Reshaping a minibinder against a DUF1795 protein

The binder covers a stretch of β-sheet on a DUF1795 domain-containing protein from Betaproteobacteria. At one end, a target helix meets the sheet to form a largely hydrophobic pocket; at the other, loops surround a more polar patch. The 63-residue binder has three helices and lays the second across this surface.

Target sequence: MHNDTDRIHFHEGSIALPPGFEDRTTNLFVPTDPATQPNLSVARDWLKDGEALAAYVDRQLGVLKARMPGHRLLSRQAEQLGPDARVLDGERIDATYRSGSQTIRQRQAVFVVAPRRALIFTASSPAALDEAFEAFWRAWLGGYRSPDSPQDSSPNHPD

Starting binder: LREQILALLARILREFEVFMAEAVTSMVVFFFQEHGDGDDNEEAAEEFLEELREIYERWKEAQ

All structures and outcomes here are computed, and none has been checked by experiment. In each round a script makes one or more replacements in the incumbent, the best design so far, and the result is compared with it. Residues belong to the binder unless marked as the target's.

1. E15R/F48K/E51H/R58K alters the flanking helices. E15 has no steady partner, F48 grazes target S99, E51 contacts target S99 and G100, and R58 lies against target R67 and P69 while hydrogen-bonding to the target A66 backbone. The modelled interface deteriorates. K48 gains a hydrogen bond to target S99, but H51 and K58 scarcely reach the surface, which probably costs more than that bond returns.

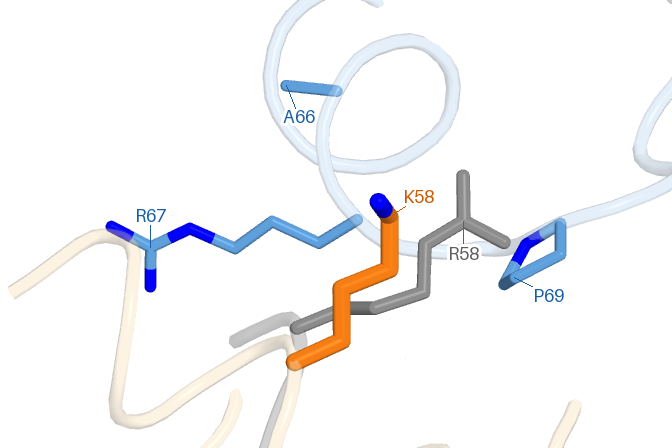
R58K beside target A66, R67 and P69, with the old side chain gray, the new one orange and target residues blue. Dashes in these pictures mark polar contacts in a single prediction; some don't hold up in repeat predictions, and the text doesn't count them.

2. In R14V/E17F/E22Q/F30Y, the first three old residues hydrogen-bond to target R24, Q60 and S41 respectively, and F30 rests on the patch around target N39 and S124. The predicted effect is negative. The binder cannot be placed reliably, so no contacts are available to explain why.

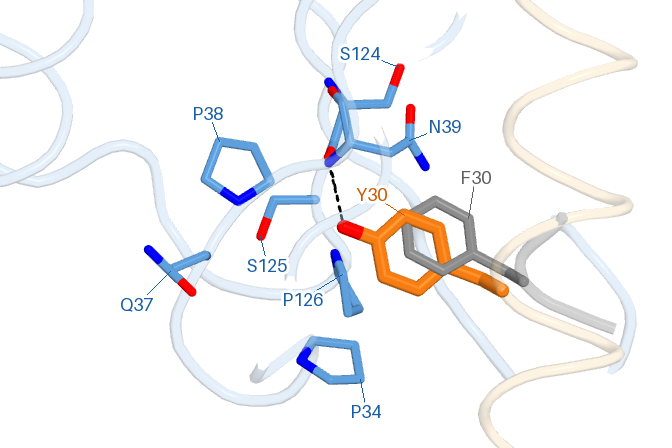
F30Y near target N39, S124, S125 and P126.

3. E17N/E22Q/M27R/F30N revisits three of those sites and adds M27, which lies against target M68, Y97 and S99. The set is predicted to weaken binding greatly. No dependable arrangement emerges; making two hydrophobic contact residues polar is one plausible cause.

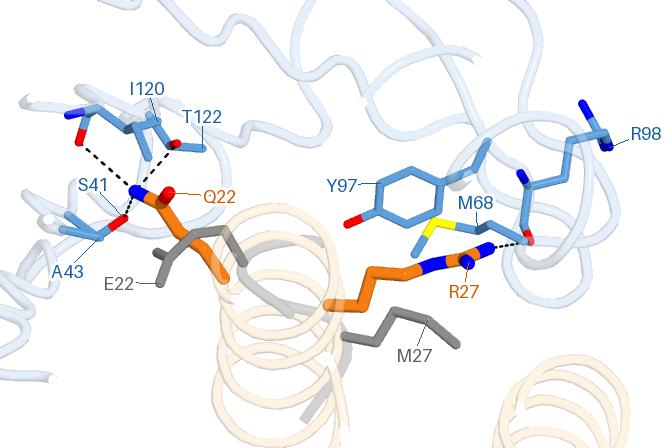
E22Q and M27R with target S41, A43, M68 and Y97.

4. M20I/Q33T acts near both ends of helix 2. M20 touches target V63, L64, R67 and M68, while Q33 meets target P34 and hydrogen-bonds to target N39. The modelled interface deteriorates. I20 keeps the same neighbours, but the shorter T33 misses target N39, and R58 loses its bond to target A66. Either loss could contribute.

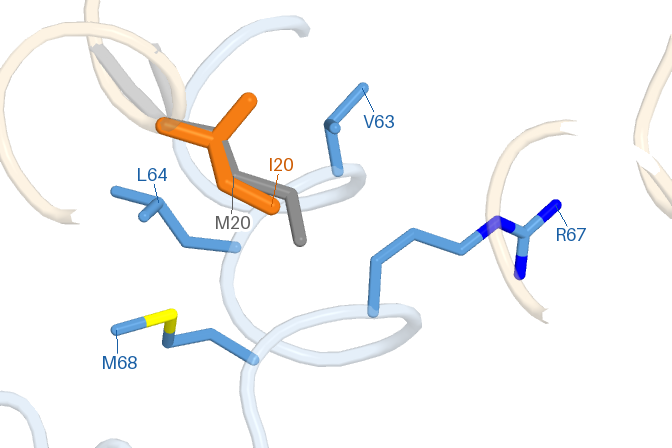
M20I against target V63, L64, R67 and M68.

5. M20R/E22N/V29L/A62G changes M20 and E22 along with V29, which touches target L28 and N39, and A62, which brushes target R67. The predicted effect is strongly negative, and the binder's position is uncertain. A charge in the mostly hydrophobic surroundings of position 20 is a reasonable suspect, though it is not tested alone.

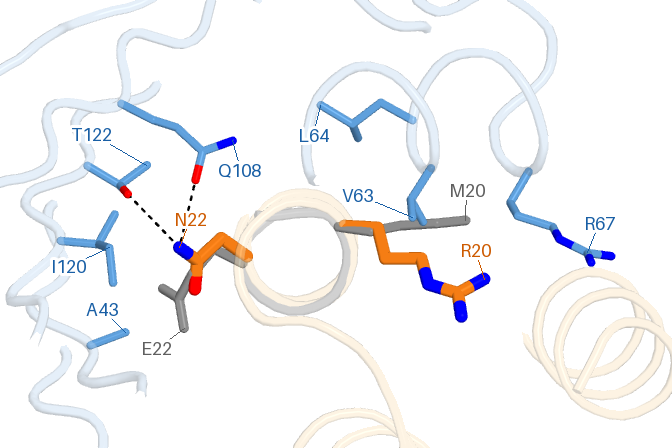
E22N and M20R among target V63, L64, R67, Q108 and T122.

6. F19M/V29T pairs position 29 with the pocket residue: F19 sits among target Y56, Q60, L64, I93, Q108, V110 and I120. The pair is predicted to weaken binding. M19 keeps the backbone hydrogen bonds to target Q60 and Q108 but loses target Y56, and T29 loses target L28. Thinner hydrophobic packing at either site may be responsible.

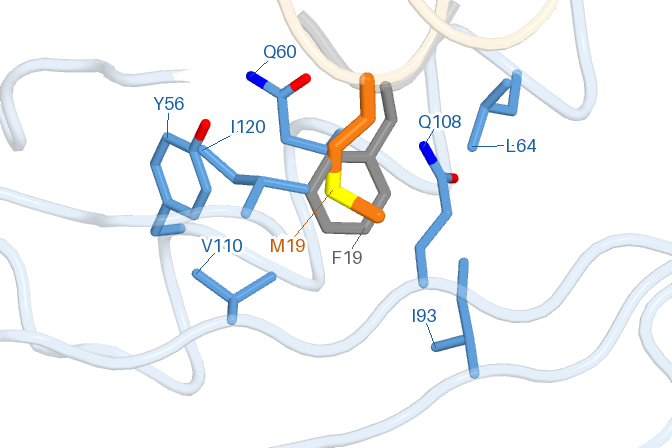
F19M amid target Y56, L64, I93, V110 and I120.

7. E17P/E22N/A23V/A62G centres on the start of helix 2. In the preceding loop, E17 forms a salt bridge with target R59 but lies near the like-charged target D45. E22 contacts target S41 and A43, A23 meets target M68 and Y97, and A62 skims target R67. The modelled interface improves, and all four replacements enter the incumbent. P17 rests on target V63, N22 hydrogen-bonds to target Q106, Q108 and T122, and V23 offers more hydrophobic surface to alanine's old neighbours. Relief of charge repulsion and the new polar network may both help, but the credit cannot be divided.

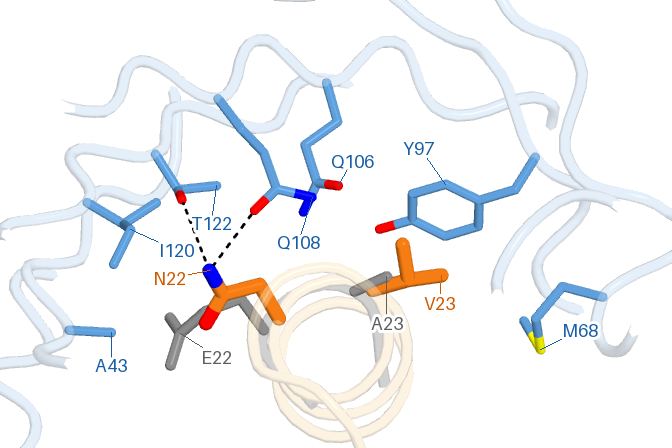
E22N and A23V with target M68, Y97, Q106, Q108 and T122.

8. L13M/F19Y/M27W/E51Q changes the pocket residue F19, M27 on target Y97, and two residues now at the fringe of the interface. Binding is predicted to weaken sharply. W27 reaches more of the target, but Y19 loses the backbone bonds to target Q60 and Q108 and the packing with target I93 and V110. The pocket may accommodate a hydroxyl poorly, although the other replacements cloud that reading.

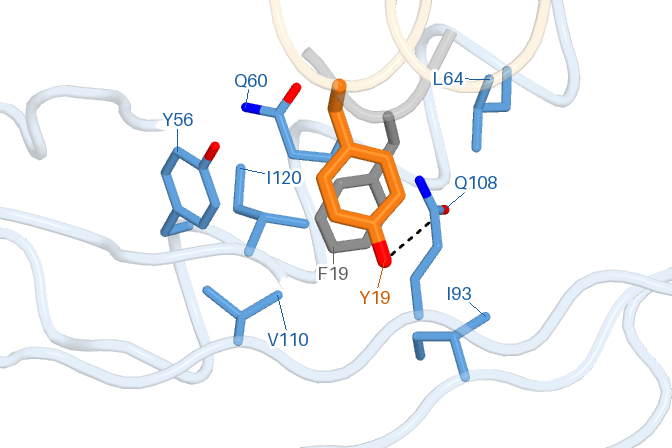
F19Y surrounded by target Q60, I93, Q108 and V110.

9. M20F puts a ring where methionine touches target L64, R67 and M68. The predicted effect is neutral, and M20 stays. F20 adds target V63 while F19 loses target L64, suggesting an even trade.

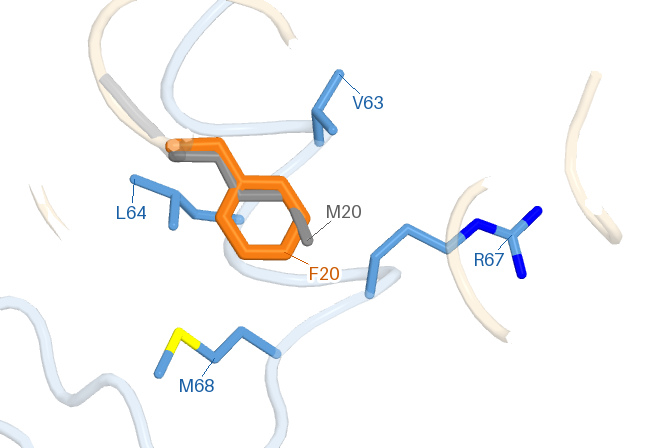
M20F alongside target V63, L64, R67 and M68.

10. F19L exchanges the ring in the pocket for a smaller, branched side chain. The modelled interface holds about level, so the incumbent stands. L19 gives up target L64 and I93, picks up target Y56 and preserves the backbone bonds. An aromatic ring appears dispensable here.

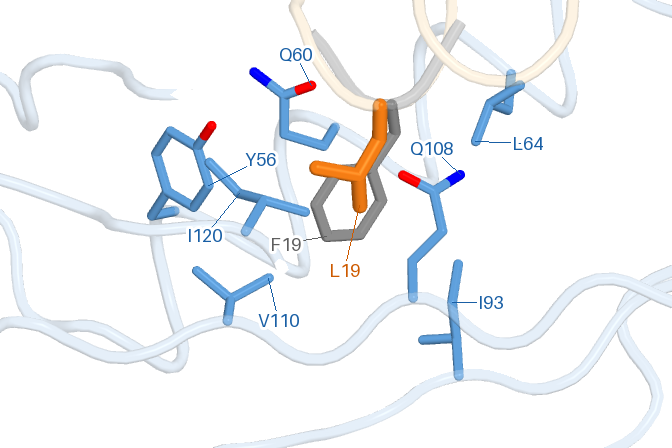
F19L among target Y56, Q60, L64, I93 and Q108.

11. F30H replaces a ring lying on target I104, S124, S125 and P126. It is predicted to strengthen binding and is carried forward. H30 retains most of that packing and adds hydrogen bonds to target N39 and S124; nearby, E34 gains one to target S101. With a single replacement the credit is clear, and the likely reason is that histidine supplies a flat ring together with nitrogens that suit a polar patch.

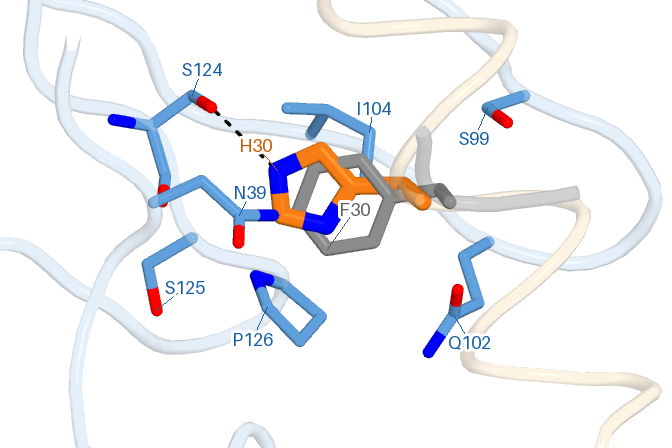
F30H next to target N39, I104, S124 and S125.

12. F19L is tried on the new incumbent, where F19 spans the pocket from target Y56 to I120. Predicted binding is essentially unchanged, and F19 remains. Leucine again sheds target L64 and I93 while keeping the backbone bonds, supporting the idea that the pocket allows some variation in hydrophobic shape.

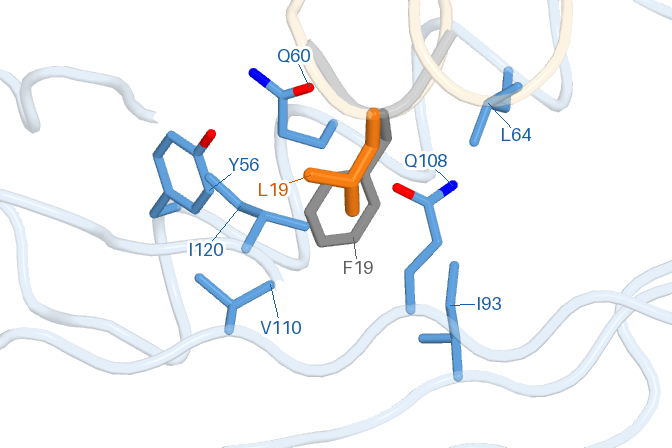
F19L with target Y56, L64, I93, V110 and I120.

13. F31S removes a helix 2 ring at a position linked to target S99 by a backbone hydrogen bond. The predicted effect is negative. S31 has no lasting contact, and V23, V24 and M27 lose interactions with target H71, M68 and S99 respectively. Such scattered losses suggest that phenylalanine helps seat the whole helix.

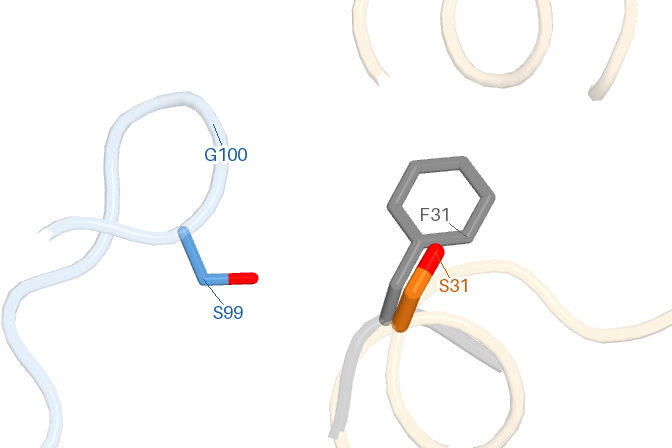
F31S near target S99 and G100.

14. E34H/G62W replaces E34, which hydrogen-bonds to target S101 and leans on target Q102, and G62, which just reaches target R67. The modelled interface deteriorates. W62 settles against target V63 and R67, but H34 loses the hydrogen bond, and packing thins along helix 2. Added contact at the binder's tail apparently cannot offset those losses.

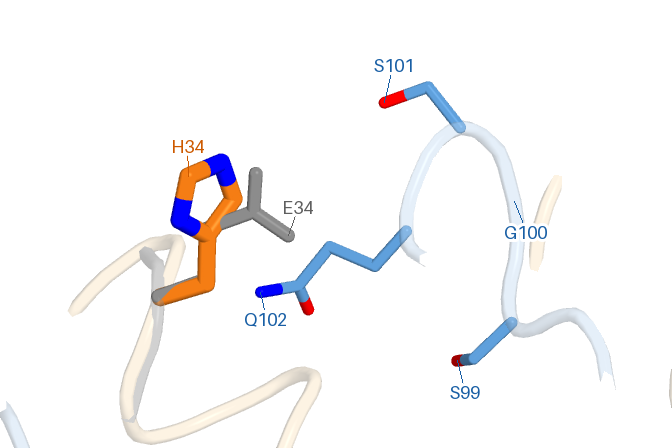
E34H beside target S99, G100, S101 and Q102.

15. L13R/H35Y changes two peripheral residues: L13 in helix 1 grazes target R24, and H35 in helix 2 has no regular partner. The predicted effect is positive, and both replacements join the incumbent. R13 hydrogen-bonds to target T26, whereas Y35 only brushes target G100 and S101. Arginine's long polar reach is the more visible explanation, but neither change is isolated.

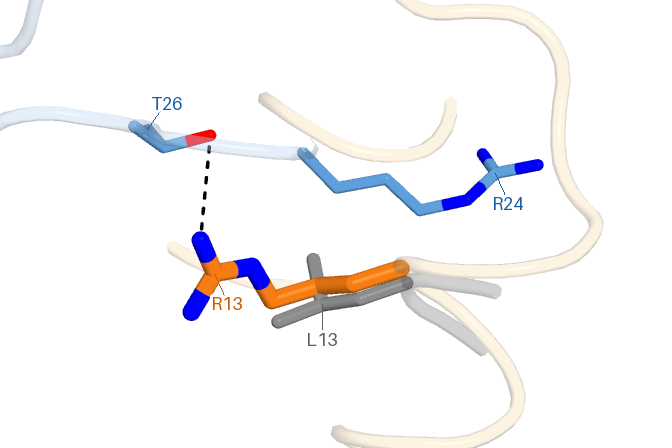
L13R with target R24 and T26.

16. F48W enlarges a helix 3 residue in marginal contact with target S99. This is predicted to weaken binding. W48 finds no steady partner, and the small shifts elsewhere do not explain the result.

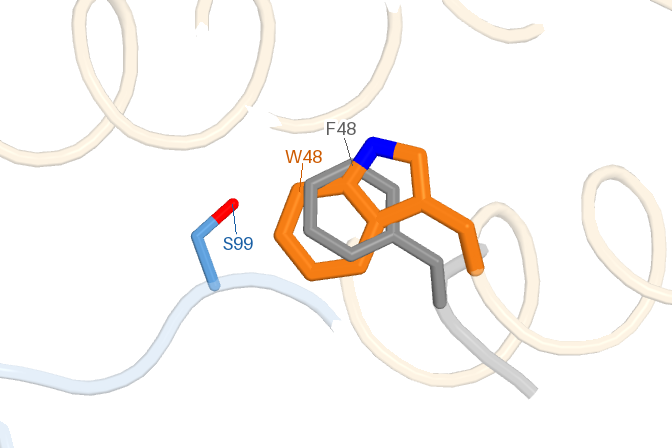
F48W and target S99.

17. P17V/V23M/Y35S/G62Y replaces P17 on target V63, V23 among target M68, H71 and Y97, and two residues with only glancing contacts. The modelled interface deteriorates markedly. M23 trades target H71 for target Q106, and S26 loses both its hydrogen bond and its packing with target Y97. The longer methionine may disturb this central region, though losing proline's rigidity could also matter.

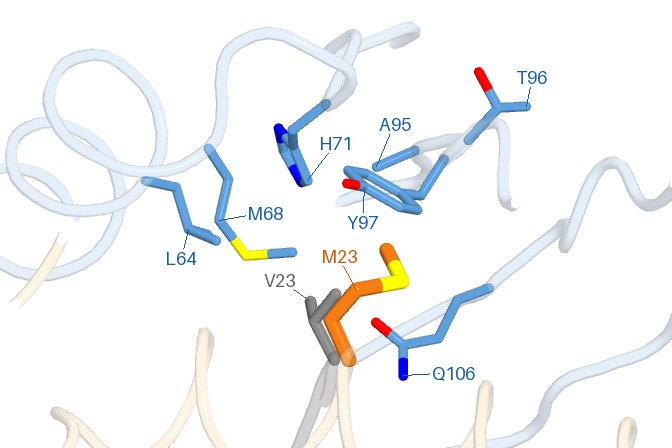
V23M among target M68, H71, Y97 and Q106.

18. R13Y/H30Y puts tyrosine at two hydrogen-bonding sites, R13 with target T26 and H30 with target N39 and S124. The predicted effect is strongly negative. Y13 loses its bond, while Y30 still bonds to target N39 but engages target S124 through that residue's backbone. The lost link in helix 1 and the bulkier ring at position 30 may both contribute.

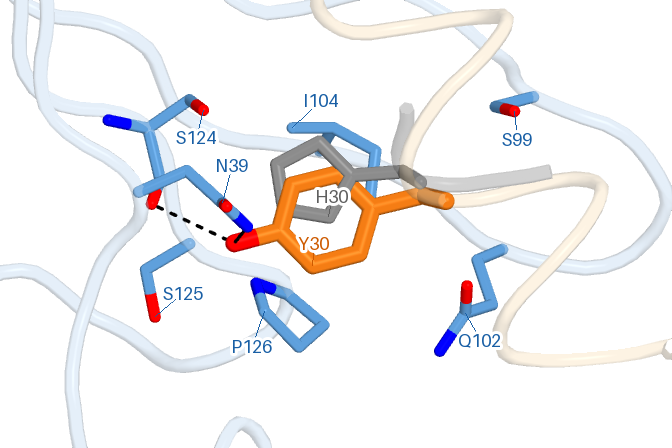
H30Y beside target N39, I104, S124 and P126.

19. P17Q/Q33K replaces the proline on target V63 and the glutamine that meets target P34 and N39. Binding is predicted to weaken substantially. Q17 gains hydrogen bonds to target R59 and Q60, while K33 loses the one to target N39. A more flexible loop or the loss of that amide pairing may outweigh the gains, so new hydrogen bonds alone are a poor guide.

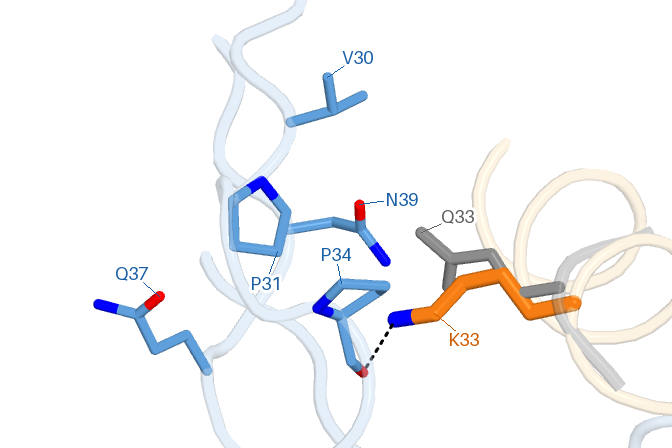
Q33K near target P34, Q37 and N39.

The best design is the incumbent from round 15, carrying L13R/E17P/E22N/A23V/F30H/H35Y/A62G. Its interface is modelled with confidence and is greatly improved over the starting one.

Final binder: LREQILALLARIRREFPVFMANVVTSMVVHFFQEYGDGDDNEEAAEEFLEELREIYERWKEGQ

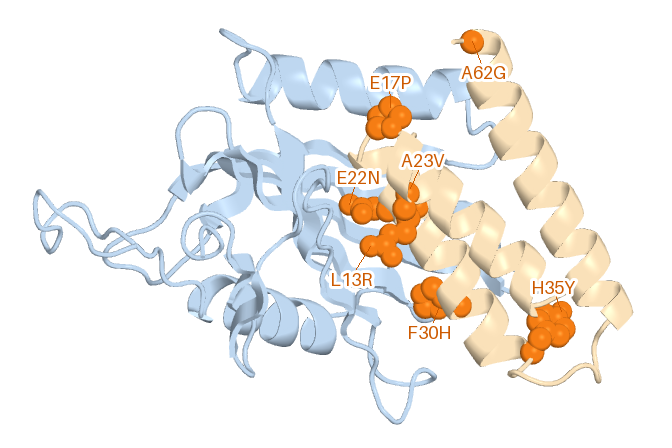
The whole final complex, with the target pale blue, the binder pale orange and side chains that differ from the start as orange spheres.

For this target, the predictions favor a helix that is hydrophobic at the pocket and more polar toward its other end. Position 19 takes phenylalanine or leucine, with its backbone bonded to target Q60 and Q108, and position 20 takes methionine or phenylalanine. Histidine at 30, facing target N39 and S124, and phenylalanine at 31 are each supported by a single replacement.

Less certainly, because the evidence comes from grouped changes, the predictions favor proline at 17, asparagine at 22 and a compact valine at 23, with hydrogen-bonding arginine, glutamine and glutamate at 13, 33 and 34. On similar evidence they disfavor tyrosine at 19 or 30, arginine at 20 or 27, and methionine at 23. Designs with added bulk at 48 or 62 also fare worse in the models, which suggests keeping helix 2 well seated before extending contacts at the rim.